User: A glutamate on a helix, close to a run of nonpolar residues, marks this site on bacterial methenyltetrahydrofolate cyclohydrolase. How does the starting nanobody meet it?

Target: MPPAKDVDGVSFSQQGRLALGQPDIAPSTPLGGLLLLRHYGIEVAGRHAVVIGRSPVVGRPLALLLLAADATVTICHSRTRNLADITRQADILLAAAGQPGLVTPDMVKPGTVVVDFGVSVIDGKLVGDVDPAVSERAGALTPVPGGTGPVTTAGLACNLLHLAGLWPDWPPR

Starting nanobody: DVQLQASGGGSVQAGGSLRLSCVASQNIIGLSYVGWYRQVPGSQRERVALIGGGGIRYAGSVEGRFTISRDNAKNSIYLQMNNLKPEDSAVYYCRAFNFRSYWGQGTQVTVSS

Computed backbone of the complex, before any changes:
């Protein structure tokens, strides 16, 4: 895909720019997650953000976006040892592993902001990576469905406005 | 802001039934994890039922007797409580969770032996 036509920010060129701290556009799913945090007034700068998952379309660009927004970022994945010890340190926990129910209540400290990017289909229904019971301990949690989906669409629209020259300061650093 | 109004509590003899209702002031139920919780004075609020994560979860003590449901068009959450026991006596709170929790004010259920 030519870089100039990559409205969803998945090309090597766009992901390379993000990795170097000079993003032009970014993939709409992780970008939607940052939009959601901004919308709810959640400070990212200086906070410990733990990302579970490292796919090129969600986890990797998400970690880089959080870094560009001045978060302290820890990236976890299926080979991470003692995952729960790491996730309990998070001020913001971002689940993008594609494993239904991976994050349980004992894996978060009280008050953690949790963003669930997981989308799996079980018995015809959308299920996230985070056990809904986490909502009883977390300070905030995006439900699945209904959490990040609408803001993913908004992220794509913002990329389009930026590429058209109508929003030069997008994406936010 | 979102407000939840719970109703349907009351007094009933053991073995009886009650149906609790909870109405949201905004169209948020379809975008939320929804549930019912109960509290006896001096104890922590405990989960009775939760809709989320592609399924429904009940406390072991009420499974088979209670049924949670929702009606997204009416912005409502329900709890059908059958074969009630004195141990079910409590204040029942509905909850909708969309990024943050929204709680009803509670409705008293009293089950006499």
């Amino acid at each position: 895909m030519p870089p100039a036509k990559d409205v969803d920010g998945v090309s090597f060129s766009q992901q390379g720019r993000l990795a170097l701290g000079q993003p032009d556009i970014a993939p709409s799913t992780p970008l939607g997650g940052l939009l959601l945090l901004r919308h709810y007034g959640i400070e990212v700068a200086g906070r410990h953000a733990v990302v579970i998952g490292r796919s090129p379309v969600v986890g990797r660009p998400l970690a880089l976006l959080l870094l560009a927004a001045d978060a302290t970022v820890t990236i976890c994945h299926s080979r991470t040892r003692n995952l729960a010890d790491i996730t309990r340190q998070a001020d913001i926990l971002l689940a993008a592993a594609g494993q239904p129910g991976l994050v349980t209540p004992d894996m978060v400290k009280p008050g953690t902001v949790v963003v669930d990017f997981g989308v799996s289909v079980i018995d015809g229904k959308l299920v996230g990576d985070v056990d809904p019971a986490v909502s009883e301990r977390a300070g905030a949690l995006t439900p699945v469905p209904g959490g990040t989906g609408p803001v993913t669409t908004a992220g794509l629209a913002c990329n389009l406005l930026h590429l058209a020259g109508l929003w030069p300061d997008w994406p936010p650093r | 802001d979102v407000q939840l109004q719970a109703s349907g509590g009351g007094s009933v003899q053991a073995g009886g039934s009650l149906r609790l209702s909870c109405v949201a002031s905004q169209n948020i139920i379809g975008l939320s994890y929804v549930g019912w919780y109960r509290q006896v004075p001096g104890s922590q609020r405990e989960r009775v039922a939760l809709i989320g994560g592609g399924g429904i979860r009940y406390a072991g003590s009420v499974e088979g007797r209670f049924t949670i449901s929702r009606d997204n068009a009416k912005n409502s959450i329900y709890l059908q409580m059958n074969n009630l026991k004195p141990e079910d006596s409590a204040v029942y709170y509905c909850r909708a969770f969309n990024f943050r929790s929204y709680w009803g004010q509670g409705t008293q259920v009293t089950v006499s032996s």

Reply: That glutamate is E136, numbering each chain sequentially rather than by an antibody scheme. It forms a hydrogen bond with binder Y37 and a salt bridge with binder R47. Nearby, binder L50 rests on target P132 and binder R57 pairs with target D131, while the CDR1 and CDR3 loops also meet the site. All structures and binding outcomes here are computed, not measured.

User: The first round changes R to G at position 95 in CDR3, where arginine touches and hydrogen-bonds to target S135. Is that predicted to strengthen or weaken binding?

Reply: It is predicted to strengthen it, and the edit is kept. G95 makes no steady contact. Binder L50 gains target A133, while binder F97 loses target A140 and L141. Removing a bulky, charged side chain may let the surfaces settle differently.

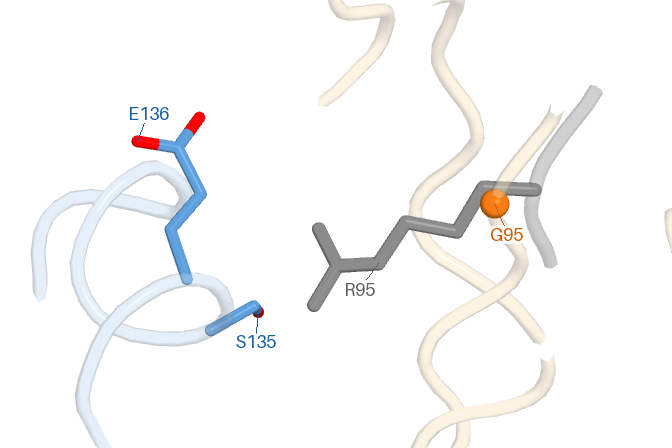
R to G at position 95, with the old side chain gray, the new one orange, and target S135 and E136 blue. Throughout, dashed lines are the polar contacts of just the one model drawn; the description keeps to bonds found in a majority of the models.

User: How does G to S at position 54 compare with the best design so far? This CDR2 glycine grazes target K125 and V127.

Reply: It is predicted to bind more weakly, so glycine stays. Serine brushes only V127. The loop may need glycine's flexibility, though the contacts explain little.

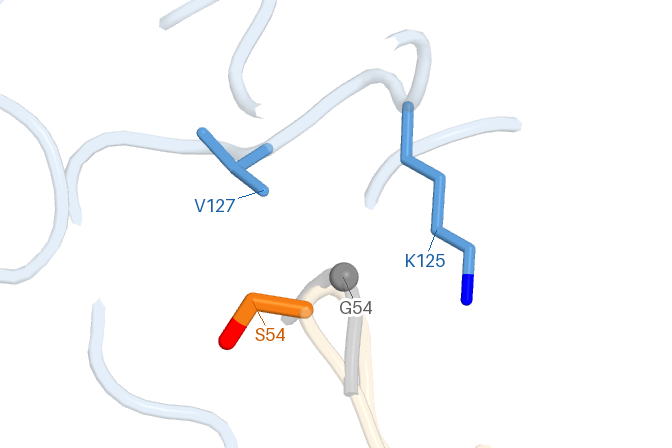
G to S at position 54, beside target K125 and V127.

User: Suppose the design acquires Y to I at position 33 and S to N at position 101. In CDR1, Y33 lies against target P132, L141 and P143 and hydrogen-bonds to the V144 backbone. In CDR3, S101 skims target S135. Which way would binding move?

Reply: Sharply downward, in the prediction, and neither edit is kept. No reliable bound arrangement emerges, and this round cannot separate their effects.

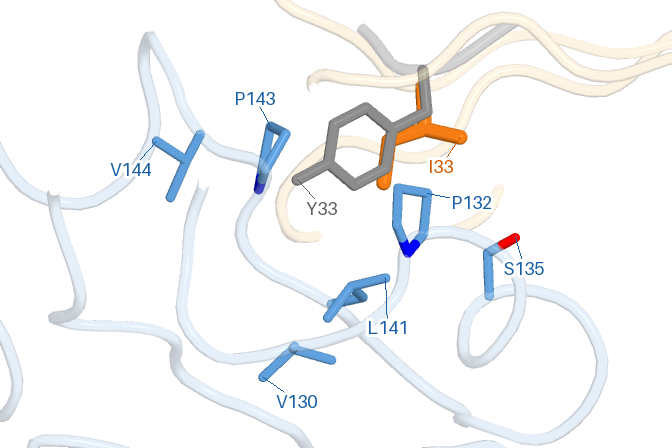
Y to I at position 33, among target P132, L141, P143 and V144.

User: Does binding improve with L to W at position 31 in CDR1 and N to L at position 98 in CDR3? Both original residues lightly touch target P143, and N98 also grazes target L141.

Reply: No, predicted binding declines steeply, and the pair is dropped. The nanobody cannot be placed with confidence. Tryptophan might crowd the interface, or leucine might disturb CDR3.

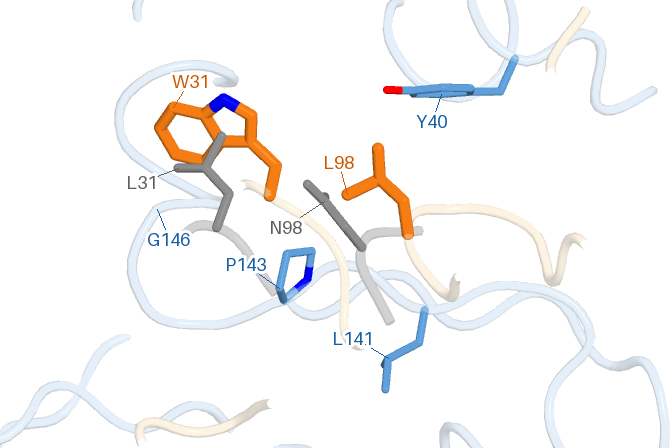
L to W at position 31 and N to L at position 98, near target L141 and P143.

User: In CDR3, do F to L at position 97 and F to Y at position 99 strengthen or weaken binding? F97 rests on target S135. F99 sits among target L36, Y40, I42, V113, A140 and T142, with a backbone hydrogen bond to L141.

Reply: They are predicted to weaken it greatly, so both phenylalanines stay. There is no dependable structure to inspect. A hydroxyl could be costly in that largely nonpolar pocket, but either edit may be responsible.

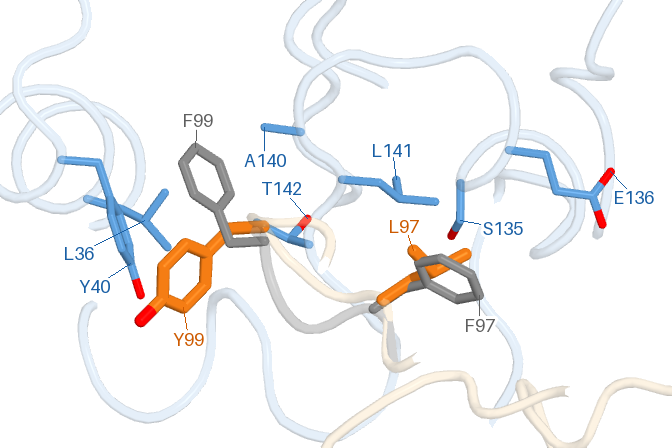
F to L at position 97 and F to Y at position 99, overlaid on the earlier pose by target Y40, S135 and L141.

User: How does Y to I at position 33 compare on its own? It replaces the ring lying against target P132, L141 and P143.

Reply: It is predicted to bind far more weakly and is discarded. Its placement is uncertain. This edit could alone explain its earlier pairing's decline, plausibly because isoleucine offers neither a flat ring nor a hydroxyl for target V144.

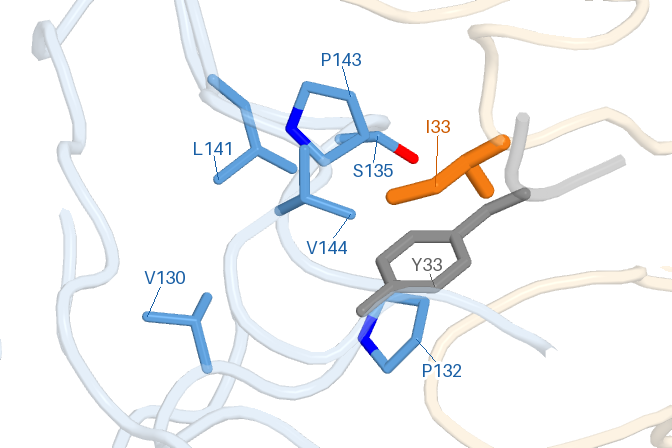
Y to I at position 33, with target P132, P143 and V144.

User: Where would binding go with G to S at position 52 and F to L at position 99? G52 in CDR2 just reaches target P132, and F99 fills the pocket by target L36.

Reply: Far downward, by prediction, so neither carries forward. No convincing pose appears. Leucine may underfill the pocket, or serine may crowd CDR2.

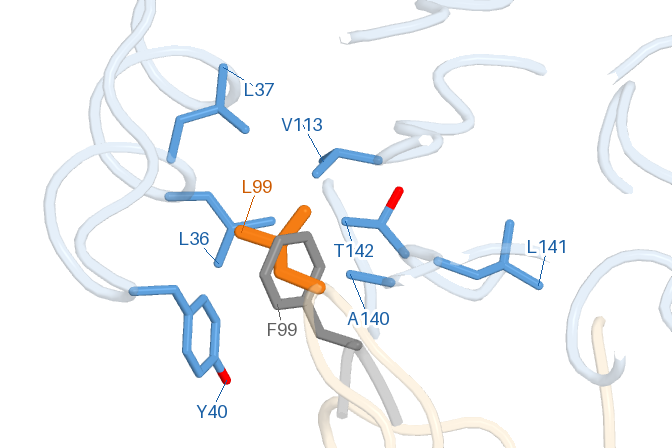
F to L at position 99, among target L36, Y40 and V113.

User: Is binding improved by Y to M at position 33 with R to I at position 100? Y33 bonds to target V144, and R100 in CDR3 leans on target Y40.

Reply: No, computed binding falls heavily, and both are set aside. The complex is too uncertain to read. Losing tyrosine is a plausible cause, although methionine's effect is not isolated.

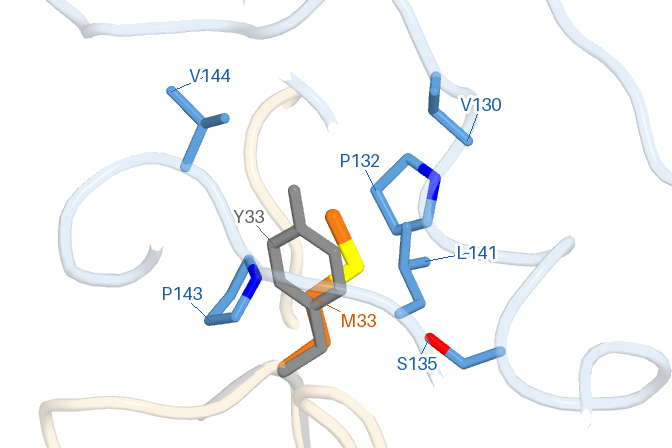
Y to M at position 33, overlaid on the earlier pose near target P132, P143 and V144.

User: Do Y to F at position 33 and G to H at position 54 strengthen or weaken binding? Y33 touches target P132 and P143 and bonds to V144, while G54 skims target K125 and V127.

Reply: They are predicted to weaken it greatly and are dropped. No trustworthy arrangement emerges. Phenylalanine keeps the ring, so the missing hydroxyl may matter, but histidine replaces a glycine where even serine is unfavorable.

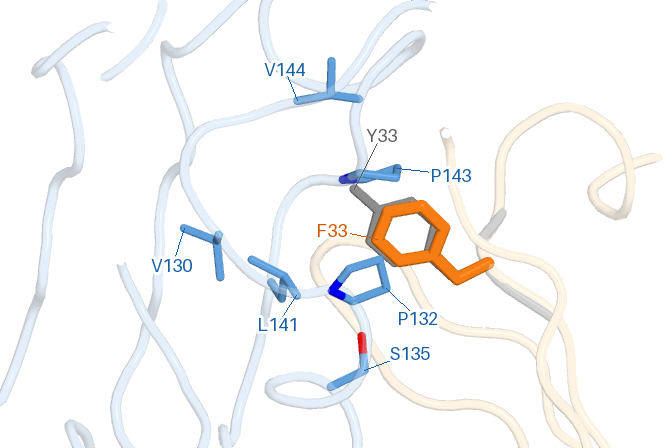
Y to F at position 33, overlaid on the earlier pose beside target P143 and V144.

User: How does F to W at position 99 compare? Phenylalanine's pocket contacts include target I42 and V113.

Reply: It is modelled to bind more weakly, so F99 remains. Tryptophan keeps the backbone bond and reaches target L37 and V115 but loses I42, while binder N98 gains target P143. The larger ring may fit awkwardly despite these additions.

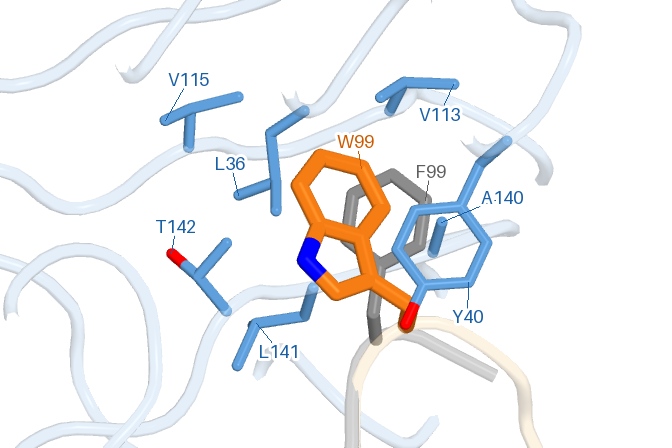
F to W at position 99, among target L36, Y40, V113 and V115.

User: Which way would binding move with only S to N at position 101, where serine grazes target S135?

Reply: Upward, in the prediction, so N101 joins G95 in the best design so far. Asparagine hydrogen-bonds to the S135 backbone, and binder F99 gains packing against target L141. The longer reach may help seat CDR3.

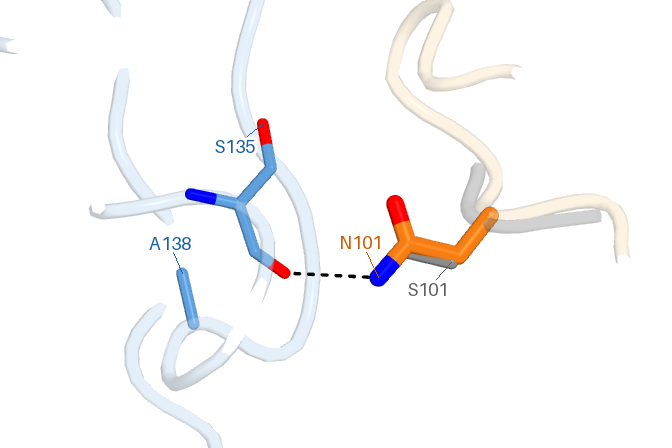
S to N at position 101, near target S135 and A138.

User: Does N to Q at position 101 improve binding? It lengthens the side chain bonded to target S135.

Reply: No, predicted binding declines, and asparagine stays. Glutamine bonds to the backbones of target S135 and A138, so the contacts do not explain the loss. Holding a more flexible side chain still may carry a cost.

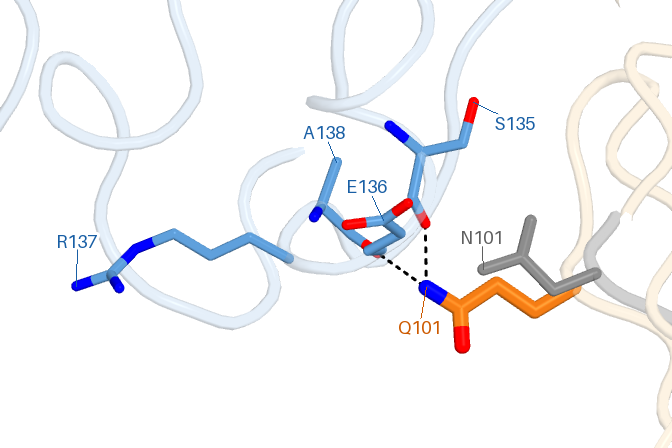
N to Q at position 101, beside target S135 and A138.

User: Does F to T at position 99 strengthen or weaken binding? F99 occupies the pocket and bonds to the backbone of target L141.

Reply: It is predicted to weaken it greatly and is discarded. Threonine touches and hydrogen-bonds to target Y40 only. Binder N98 takes over the L141 bond and meets target P143, and binder N101 bonds to target A138. These gains apparently cannot offset a vacated pocket.

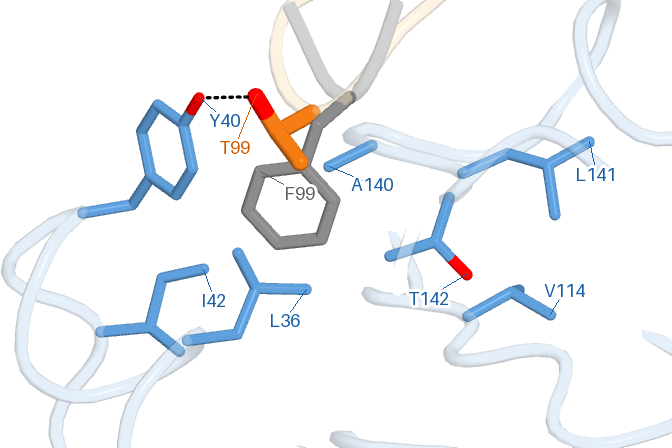
F to T at position 99, with target L36, Y40 and L141.

User: How do R to L at position 100 and N to S at position 101 compare with the best design so far? R100 lies against target Y40 and bonds to its backbone, while N101 bonds to target S135.

Reply: The variant is predicted to bind more tightly, and both edits are kept. L100 rests on Y40 and S101 only brushes S135, so both hydrogen bonds disappear. Since serine trails asparagine when R100 is present, leucine probably supplies the gain, perhaps as a better nonpolar partner for the Y40 ring.

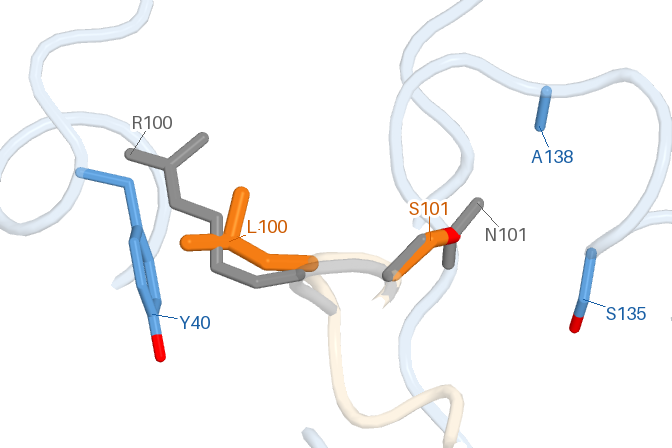
R to L at position 100 and N to S at position 101, near target Y40, S135 and A138.

User: With L100 in place, where would Y to I at position 33 plus S to N at position 101 move binding? Y33 still bonds to target V144, and S101 skims target S135.

Reply: Steeply downward, as computed, so neither is adopted. The pose is unresolved. L100 apparently does not compensate for losing tyrosine.

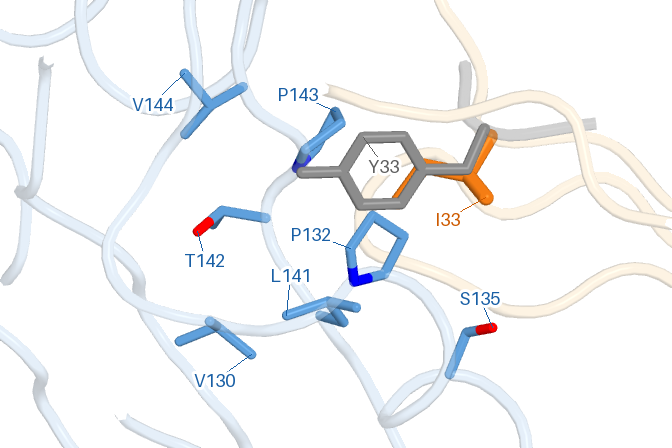
Y to I at position 33, beside target P132, L141 and V144.

User: Does binding improve with Y to I at position 33 and G to M at position 55? Y33 covers target P132, L141 and P143, while G55 in CDR2 has no stable contact.

Reply: No, predicted binding declines greatly, and the pair is dropped. The nanobody shifts, with M55 meeting target G101, V127, D131 and P132. I33 retains the packing and adds target S135 but lacks the V144 bond. Binder F99 trades target V113 for L37 and cedes its backbone bond to binder N98, and binder L100 leaves target Y40. The new contacts seem to come at the expense of established ones.

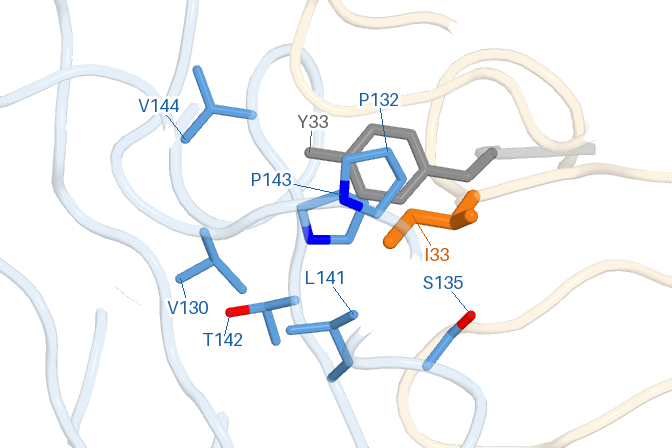
Y to I at position 33, among target P132, S135, L141 and P143.

User: Does Y to I at position 33 alone strengthen or weaken this design's binding? Tyrosine has the same packing and bond to target V144.

Reply: It is predicted to weaken it greatly, so Y33 stays. No reliable placement emerges, again suggesting that nonpolar bulk cannot replace this tyrosine.

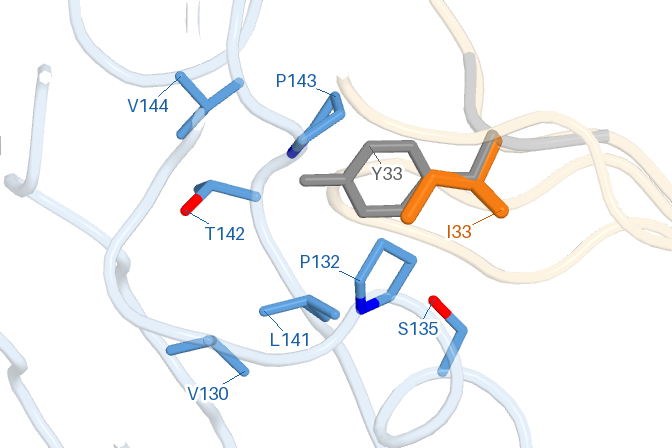
Y to I at position 33, overlaid on the earlier pose by target P132, P143 and V144.

User: Which design comes out best, and what does this target want?

Reply: The best carries R to G at position 95 and R to L at position 100. It is predicted to bind far better than the start, with a confidently modelled interface.

Final nanobody: DVQLQASGGGSVQAGGSLRLSCVASQNIIGLSYVGWYRQVPGSQRERVALIGGGGIRYAGSVEGRFTISRDNAKNSIYLQMNNLKPEDSAVYYCGAFNFLSYWGQGTQVTVSS

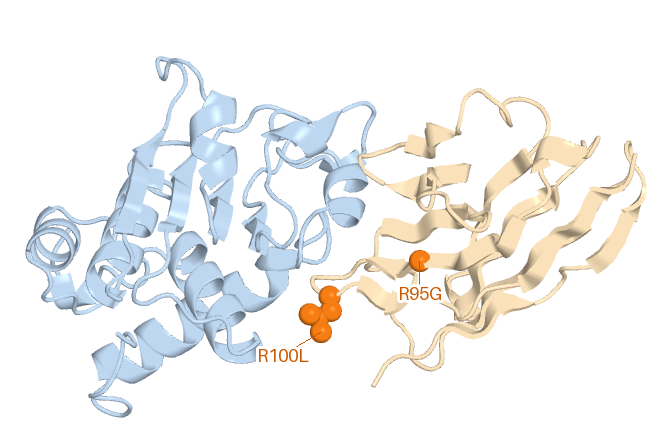
The final complex, with the target pale blue, the binder pale orange, and side chains differing from the start as orange spheres.

The predictions favor two aromatic anchors on the binder. Y33 covers target P132, L141 and P143 and bonds to the V144 backbone. F99 fills the pocket around target L36, Y40 and V113, where tryptophan fares worse and threonine far worse.

Around them, the predictions favor glycine over arginine at binder position 95 and nonpolar leucine at 100. At 101, asparagine beats serine and glutamine alongside R100, but its effect alongside L100 is not isolated. Binder Y37, R47 and R57 supply polar partners for target E136 and D131, and binder L50 and F97 add packing, though none is edited alone.

They disfavor replacing either anchor or putting serine at binder position 54, and extra contacts alone do not ensure better predicted binding.